Designing a minibinder against a Prevotellaceae lysozyme

The target is a lysozyme from Prevotellaceae, and the sequence shown may be just one domain of it.

Target sequence: MPKKYRNGITKQEANDLFISDLSVTEEGLRKRVKVPLFQCEFDALVSLLYNAGVDLKAPKLFTHLENKEYQAAAEEFKDIINRGTASEKGLRNRRLKEVDIFNNSNYINN

Starting design: MTLEEFLKETAEFIDKTGVIEFSESDHGAASPGELFAERLSHAMSEDISEKTRKSEVALLRRHLERAKENAPEEDKDAFEYYIKAFDELTA

Backbone model:
Amino acid sequence: MPKKYRNGITKQEANDLFISDLSVTEEGLRKRVKVPLFQCEFDALVSLLYNAGVDLKAPKLFTHLENKEYQAAAEEFKDIINRGTASEKGLRNRRLKEVDIFNNSNYINN
Amino acid sequence: MTLEEFLKETAEFIDKTGVIEFSESDHGAASPGELFAERLSHAMSEDISEKTRKSEVALLRRHLERAKENAPEEDKDAFEYYIKAFDELTA
């Protein structure tokens, strides 16, 4: 964290930093996905990239999107769970919630 | 009604209700209704495997069902009508 934000940033300044950080992820997603998305599908992908990194590889997922295979792309979320690490169980749960947003516009369970 | 007629009518209906949103950032479709129509038309095309068609049709049906659940009461009967037509055309 830069030292200029260390003490006493305003609520507005904190909100602006969050919006800017989401914008980087959203822009990265737009560069990678050239097929039209419902808002819920876009939001689920943004959540995935924000958590896993804007440079996430996931070649099967993005190839499915390029081929307009949206349901198959959603299933690939379930494999992005850092298998064999301490975070696996938590990430599996997060990916299932993201899939529910993607498939069902169900933001309430997340 | 034909698939082509359904796509046009359903797209206009979706856009009229405003219940379904899409990401404007992609510039791939002019509206949520057009996005729905484009994806269904693609899923029903001859170049799509039956497995992919079934899964994409099911996904689009879920978007219609969720839209109906979120729609004002006055639009729910129309959503039911279009979902039934969707089912008949995609069977």

The structures here are computed, and each verdict on binding is a prediction drawn from a modeled interface, not a measurement.

The 91-residue binder meets the target with a loop and two helices. In the loop, Glu21 and Ser23 make backbone hydrogen bonds with target Gln39 and Leu37. Binder Ile20, Leu35, Phe36, Arg39, Leu60 and His63 gather around target Phe38. Helix 3 also runs past target Glu69 to Gln71 and Asn103 to Ser105. Each step mutates the working design, the best binder so far, and is judged against it.

1. The mutations are E21P, S25T and H63K. In the binder loop, Glu21 bonds to the backbone of target Gln39 and Ser25 has no steady contact. His63, on helix 3, rests on target Phe38 and hydrogen-bonds to Glu41. Predicted binding is stronger, and this variant becomes the working design. Pro21 lies against target Gln39, while Thr25 makes no lasting contact. Lys63 touches target Phe38 and Cys40, forms a salt bridge with Glu41 and bonds to the backbone of Phe102. A long, positive side chain plausibly suits this acidic spot, though the three mutations share the credit.

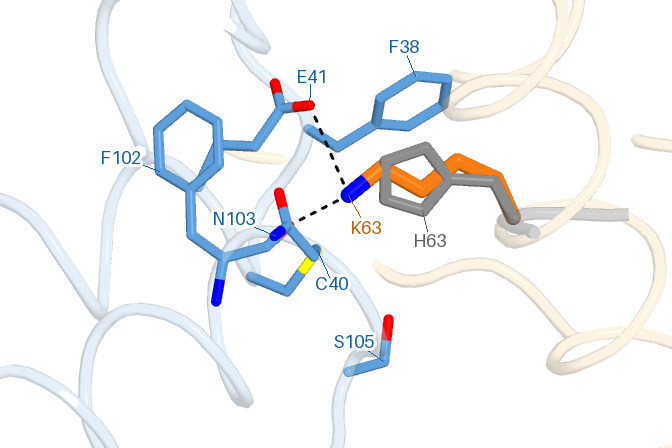
H63K is shown by target Phe38, Cys40, Glu41 and Phe102, with the old side chain gray, the new one orange and target residues blue. Only one of the repeated predictions is pictured each time, with dashes for its possible hydrogen bonds; the text follows the consensus of the predictions, so the two can differ.

2. E38K, R39V and L60I come together. On binder helix 2, Glu38 grazes target Pro36 and Lys68, while Arg39 lies against target Phe38 and Tyr70 and pairs with Glu41. Binder Leu60 also touches Phe38. The variant is predicted to bind far worse. No reliable pose emerges, so its contacts are unknown. Valine cannot supply arginine's reach or charge, which is one possible cause.

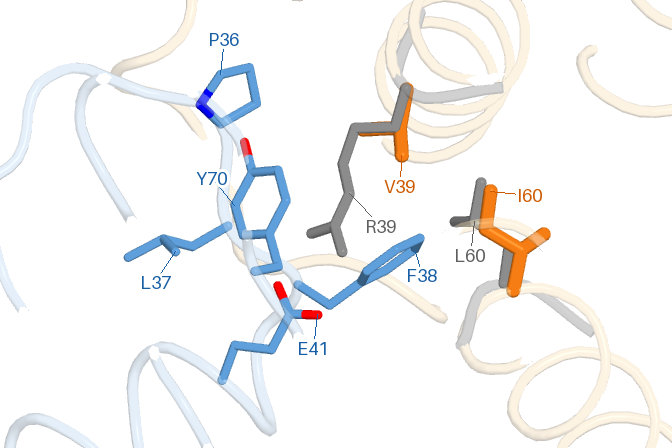
R39V and L60I are laid onto the earlier pose, near target Phe38, Glu41 and Tyr70.

3. E24P alters a binder loop residue with no steady hold on the target. Predicted affinity is about the same, and the working design stays. Pro24 only brushes target Arg30, so little seems to be gained or lost.

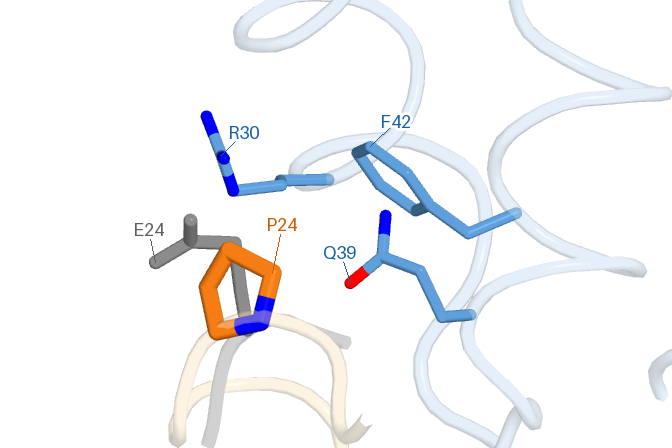
E24P is shown with target Arg30, Gln39 and Phe42.

4. This step combines E38L, R39K and L60N. Binder Glu38 sits at the edge of the interface, Arg39 spans target Phe38, Tyr70 and Glu41, and Leu60 leans on Phe38. The result is expected to be a much weaker binder. Lys39 keeps the packing and the salt bridge, but neither Leu38 nor Asn60 holds a contact. Trading a hydrophobic leucine for a polar asparagine beside the target's aromatic ring is a likely cost, although it is not isolated here.

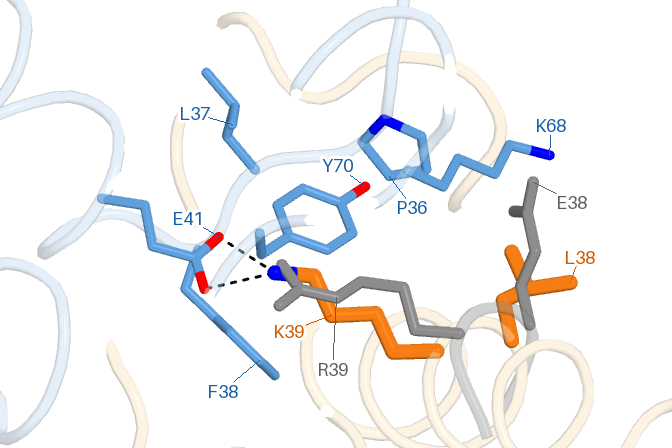
R39K and E38L are shown with target Pro36, Phe38, Glu41, Lys68 and Tyr70.

5. L60F enlarges the helix 3 leucine that touches target Phe38. Predicted binding is much weaker. Phe60 still reaches the ring, but binder Pro21, Leu35 and Glu56 lose their packing against target Gln39, Leu37 and Glu69, respectively. The extra bulk probably disturbs the surrounding fit, suggesting that shape matters here as well as hydrophobicity.

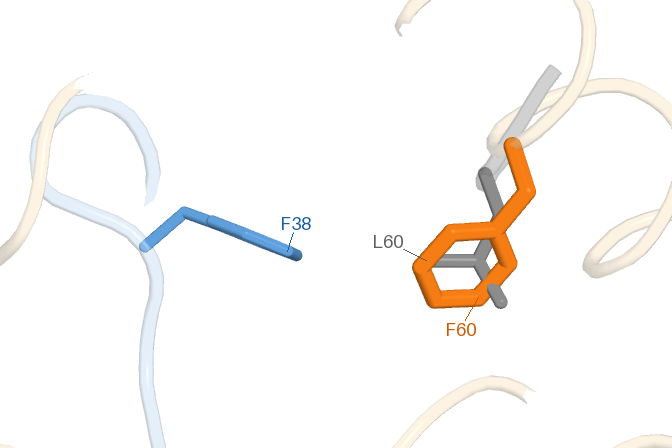
L60F is shown beside target Phe38.

6. A29V changes a binder loop alanine that makes no lasting contact. Predicted affinity is essentially unchanged, and the mutation is not kept. Val29 does settle against target Pro36, but this small peripheral contact apparently adds little.

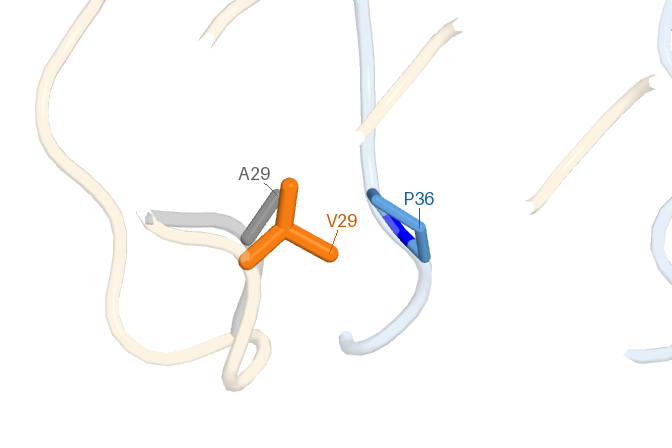
A29V is shown beside target Pro36.

7. The mutations are E24Q, D26T and E56R. In the binder loop, Glu24 has no steady partner and Asp26 lies against target Arg30. Glu56, on helix 3, touches target Glu69 and Tyr70 and hydrogen-bonds to the backbone of Tyr70 and Gln71. This variant is predicted to bind much more weakly. Gln24 and Arg56 hold no contact, Thr26 just grazes target Lys34, and binder Leu60 leaves Phe38. A carboxylate can accept hydrogen bonds from backbone NH groups and arginine's side chain cannot, so position 56 is a reasonable suspect.

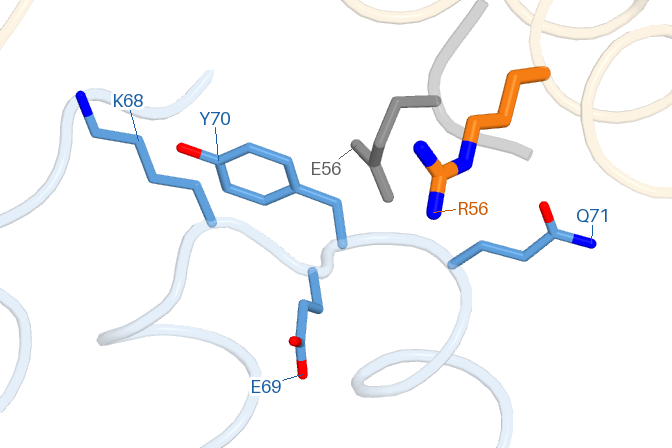
E56R is shown with target Lys68, Glu69, Tyr70 and Gln71.

8. E56M alone replaces the glutamate that bonds to the backbone of target Tyr70 and Gln71. Predicted affinity is far lower. Met56 rests on Gln71 without those bonds, and binder Phe36 and His42 lose touch with target Phe38 and Lys68. The binder loop gains some bonds to the target backbone, but they do not compensate. Methionine is roughly as long as glutamate, so the missing carboxylate is the likely problem.

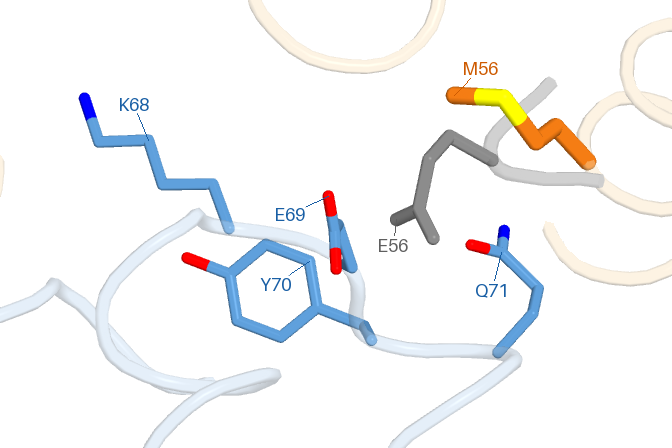
E56M is shown with target Lys68, Glu69, Tyr70 and Gln71.

9. F22K replaces a binder loop phenylalanine that only skims target Gln39. The variant is predicted to bind better and becomes the working design. Lys22 also just skims Gln39, so its own contacts do not explain the gain. Its neighbors change, however. Binder Ser23 gives up a bond to target Gln39 and meets Phe38, while binder Glu24 gains a backbone hydrogen bond to target Arg30, despite nearing the like charge of Glu26. The mutation may help indirectly, by letting the loop settle differently.

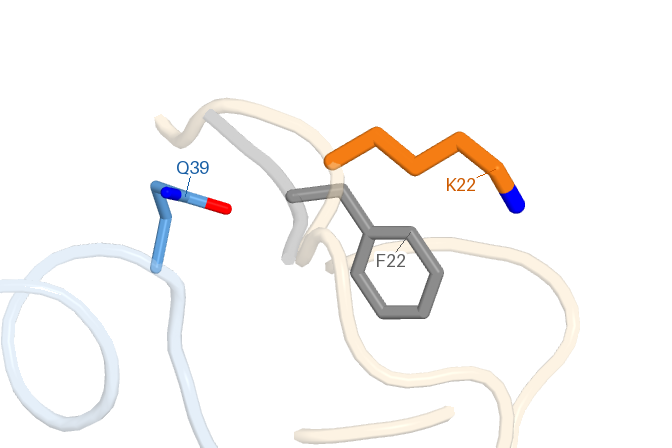
F22K is shown beside target Gln39.

10. H27Y changes a binder loop histidine lying against target Lys34 and Val35. Predicted binding holds about level, so histidine stays. Tyr27 keeps both contacts and adds target Pro36. As in step 6, extra contact with this proline seems to count for little.

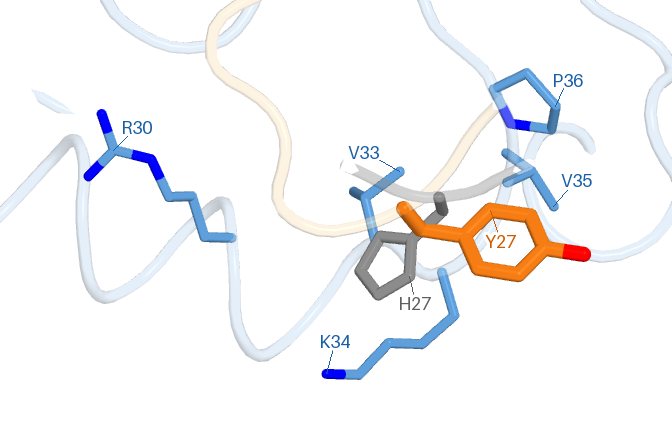
H27Y is shown with target Lys34, Val35 and Pro36.

11. I20R swaps a binder loop isoleucine that rests on target Phe38. A much weaker binder is expected. Arg20 finds no steady partner, and binder Ser23 and Glu24 lose hydrogen bonds to target Leu37 and Arg30. A compact hydrophobic side chain here probably both covers the ring and steadies the loop.

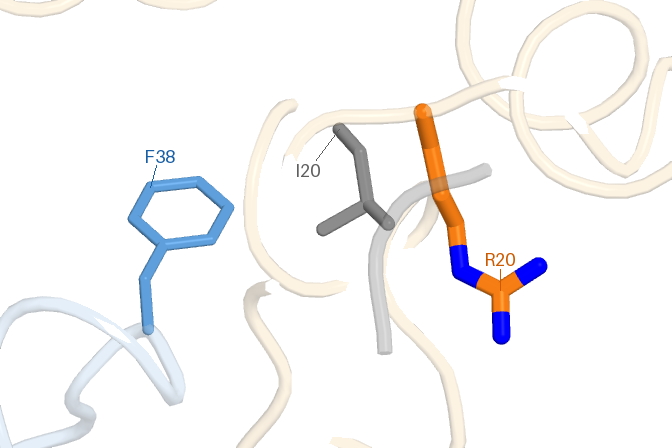
I20R is shown beside target Phe38.

12. E24A, H27I and R66P are made together. Binder Glu24 now forms a salt bridge with target Arg30 and touches Gln39 and Phe42, while His27 lies on target Lys34 and Val35. Arg66, on helix 3, bonds to the backbone of target Asn104 and Ser105. Predicted binding is far weaker. Ala24 and Pro66 make only glancing contacts, and Ile27 keeps just Lys34. Lost polar bonds and a proline within a helix could each contribute. Step 3 does not clear position 24, because Glu24 was not yet engaged then.

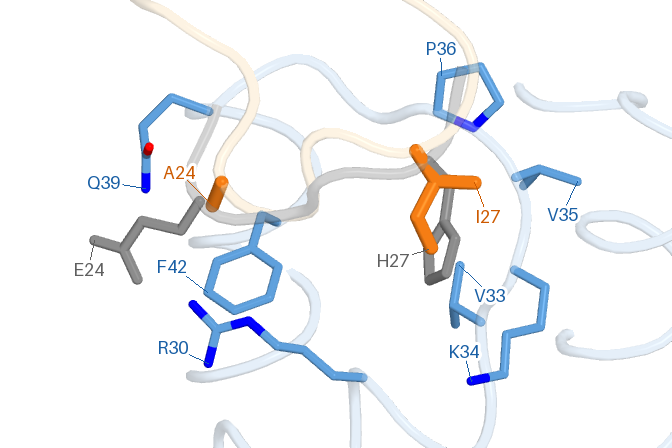
E24A and H27I are shown with target Arg30, Lys34, Val35, Gln39 and Phe42.

13. The mutations are S23L, R39Y and S55V. Binder Ser23 bonds to the backbone of target Leu37 and touches Phe38, Arg39 contacts target Phe38, Tyr70 and Glu41, and Ser55 on helix 3 meets target Gln71. The variant is predicted to bind far worse, and it cannot be placed on the target with confidence. As in step 2, the positive charge at binder position 39 is gone, but crowding by Leu23 or Val55 could also be responsible.

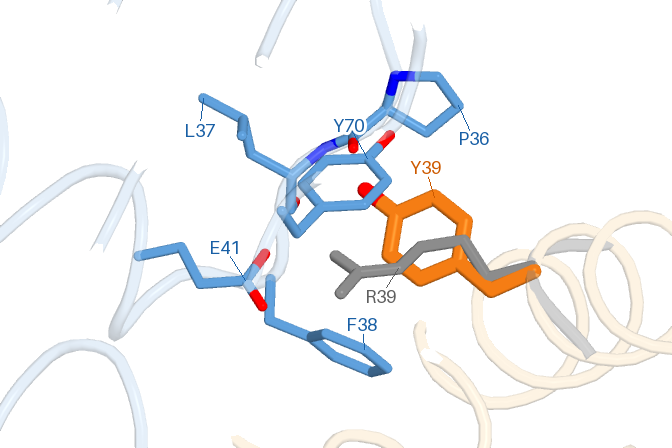
R39Y is laid onto the earlier pose, near target Phe38, Glu41 and Tyr70.

14. S23A removes the hydroxyl from the binder serine that bonds to the backbone of target Leu37. Predicted affinity hardly moves, and serine is retained. Ala23 bonds to Leu37 through its own backbone and touches target Phe42. Binder Pro21 gains a backbone bond with target Gln39 as Glu24 loses one. These exchanges seem to balance, so the hydroxyl appears dispensable.

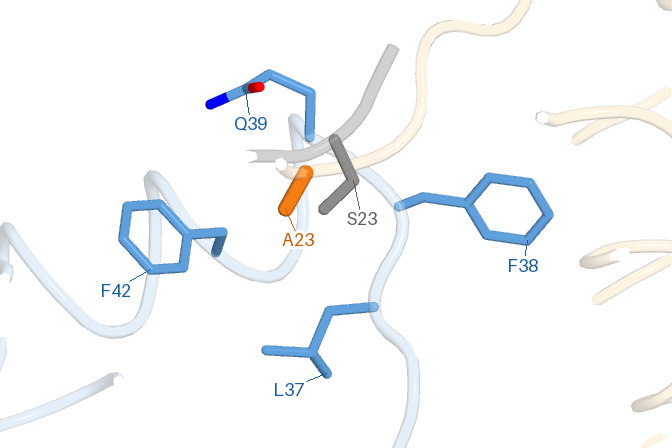
S23A is shown with target Leu37, Phe38, Gln39 and Phe42.

15. This step joins E24D, F36M and L60F. Binder Glu24 engages target Arg30, Gln39 and Phe42, while binder Phe36 and Leu60 flank target Phe38. Predicted affinity is much lower. Asp24 keeps the salt bridge and Met36 still meets the ring, but Phe60 has no steady contact and binder Ile20 also leaves Phe38. L60F was costly by itself in step 5 and may explain much of this loss.

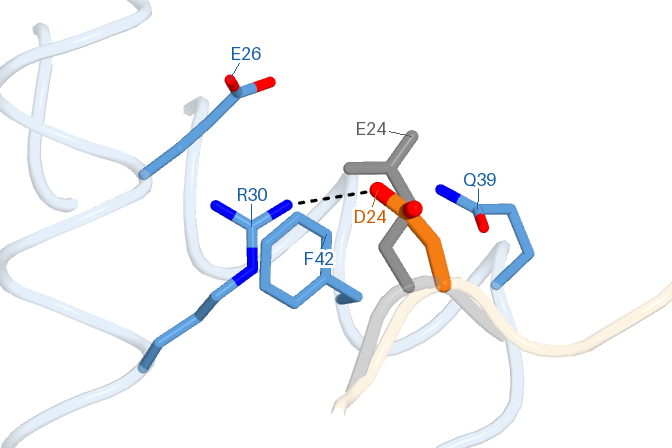
E24D is shown with target Glu26, Arg30, Gln39 and Phe42.

16. L59N, R62E and K63F all fall on binder helix 3. Leu59 lies against target Tyr70 and Asn103, Arg62 bonds to target Gln71, and Lys63 engages target Glu41 and the Phe102 backbone. Predicted binding is weaker. Asn59 shifts to Gln71 and Glu62 holds no contact. Phe63 touches target Phe38, Cys40 and Asn104 but makes neither of lysine's polar bonds. The ring may preserve some packing, though the three effects cannot be separated.

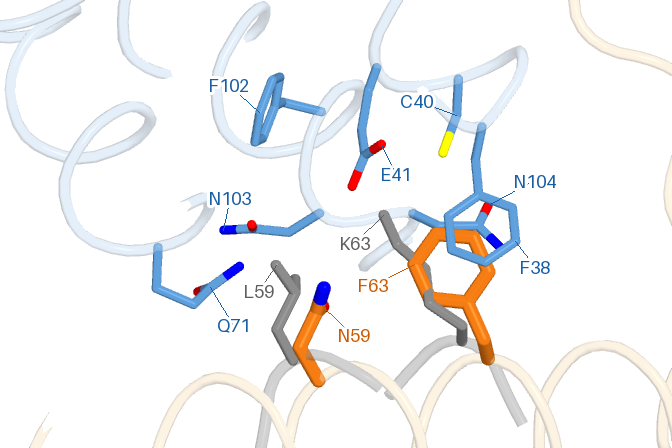
K63F and L59N are shown with target Phe38, Cys40, Glu41, Gln71, Asn103 and Asn104.

17. E56S shortens the binder glutamate that reaches the backbone of target Tyr70 and Gln71. The variant is predicted to bind much more weakly. Ser56 merely grazes target Lys68, and binder Leu59 and Arg66 lose their packing on target Tyr70 and Asn104, although helix 2 gains contacts with target Pro36. Serine is polar, but probably too short to stand in for the carboxylate.

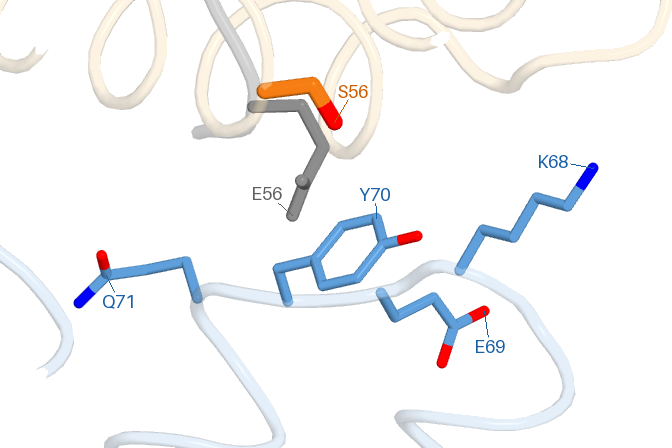
E56S is shown with target Lys68, Glu69, Tyr70 and Gln71.

The best design overall comes from step 9 and carries E21P, F22K, S25T and H63K. Its modeled interface is confident, and it is predicted to bind far more tightly than the starting design.

Final design: MTLEEFLKETAEFIDKTGVIPKSETDHGAASPGELFAERLSHAMSEDISEKTRKSEVALLRRKLERAKENAPEEDKDAFEYYIKAFDELTA

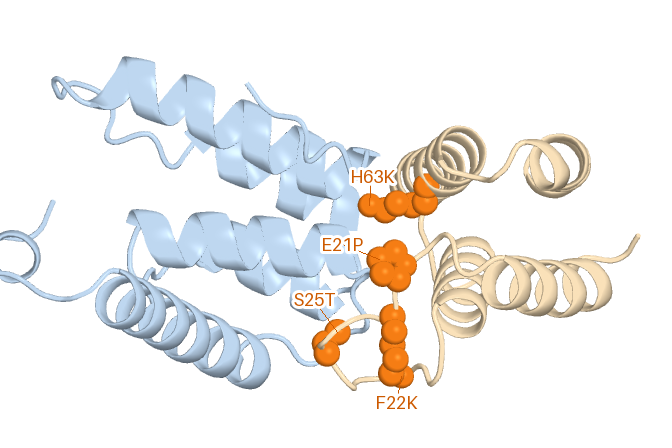
The final complex has the target in pale blue, the binder in pale orange and the side chains that differ from the start as orange spheres.

The predictions favor a close hydrophobic fit around target Phe38, supplied by binder Ile20, Leu35, Phe36 and Leu60. Arginine at 20 and phenylalanine at 60 are each enough to weaken predicted binding sharply. The predictions also strongly favor glutamate at binder position 56, where it reaches the backbone of target Tyr70 and Gln71. Neither methionine nor serine can replace it.

Long, positive side chains appear to suit binder positions 39 and 63, beside target Glu41, and position 66, beside the target backbone at Asn104 and Ser105, though this evidence comes only from combined mutations. In the binder loop, the predictions prefer lysine to phenylalanine at 22, with Glu24 then pairing with target Arg30, and accept serine or alanine at 23. Extra packing on target Pro36 offers little. The changes to avoid are those that crowd or uncover target Phe38, or strip away the charged contacts around it.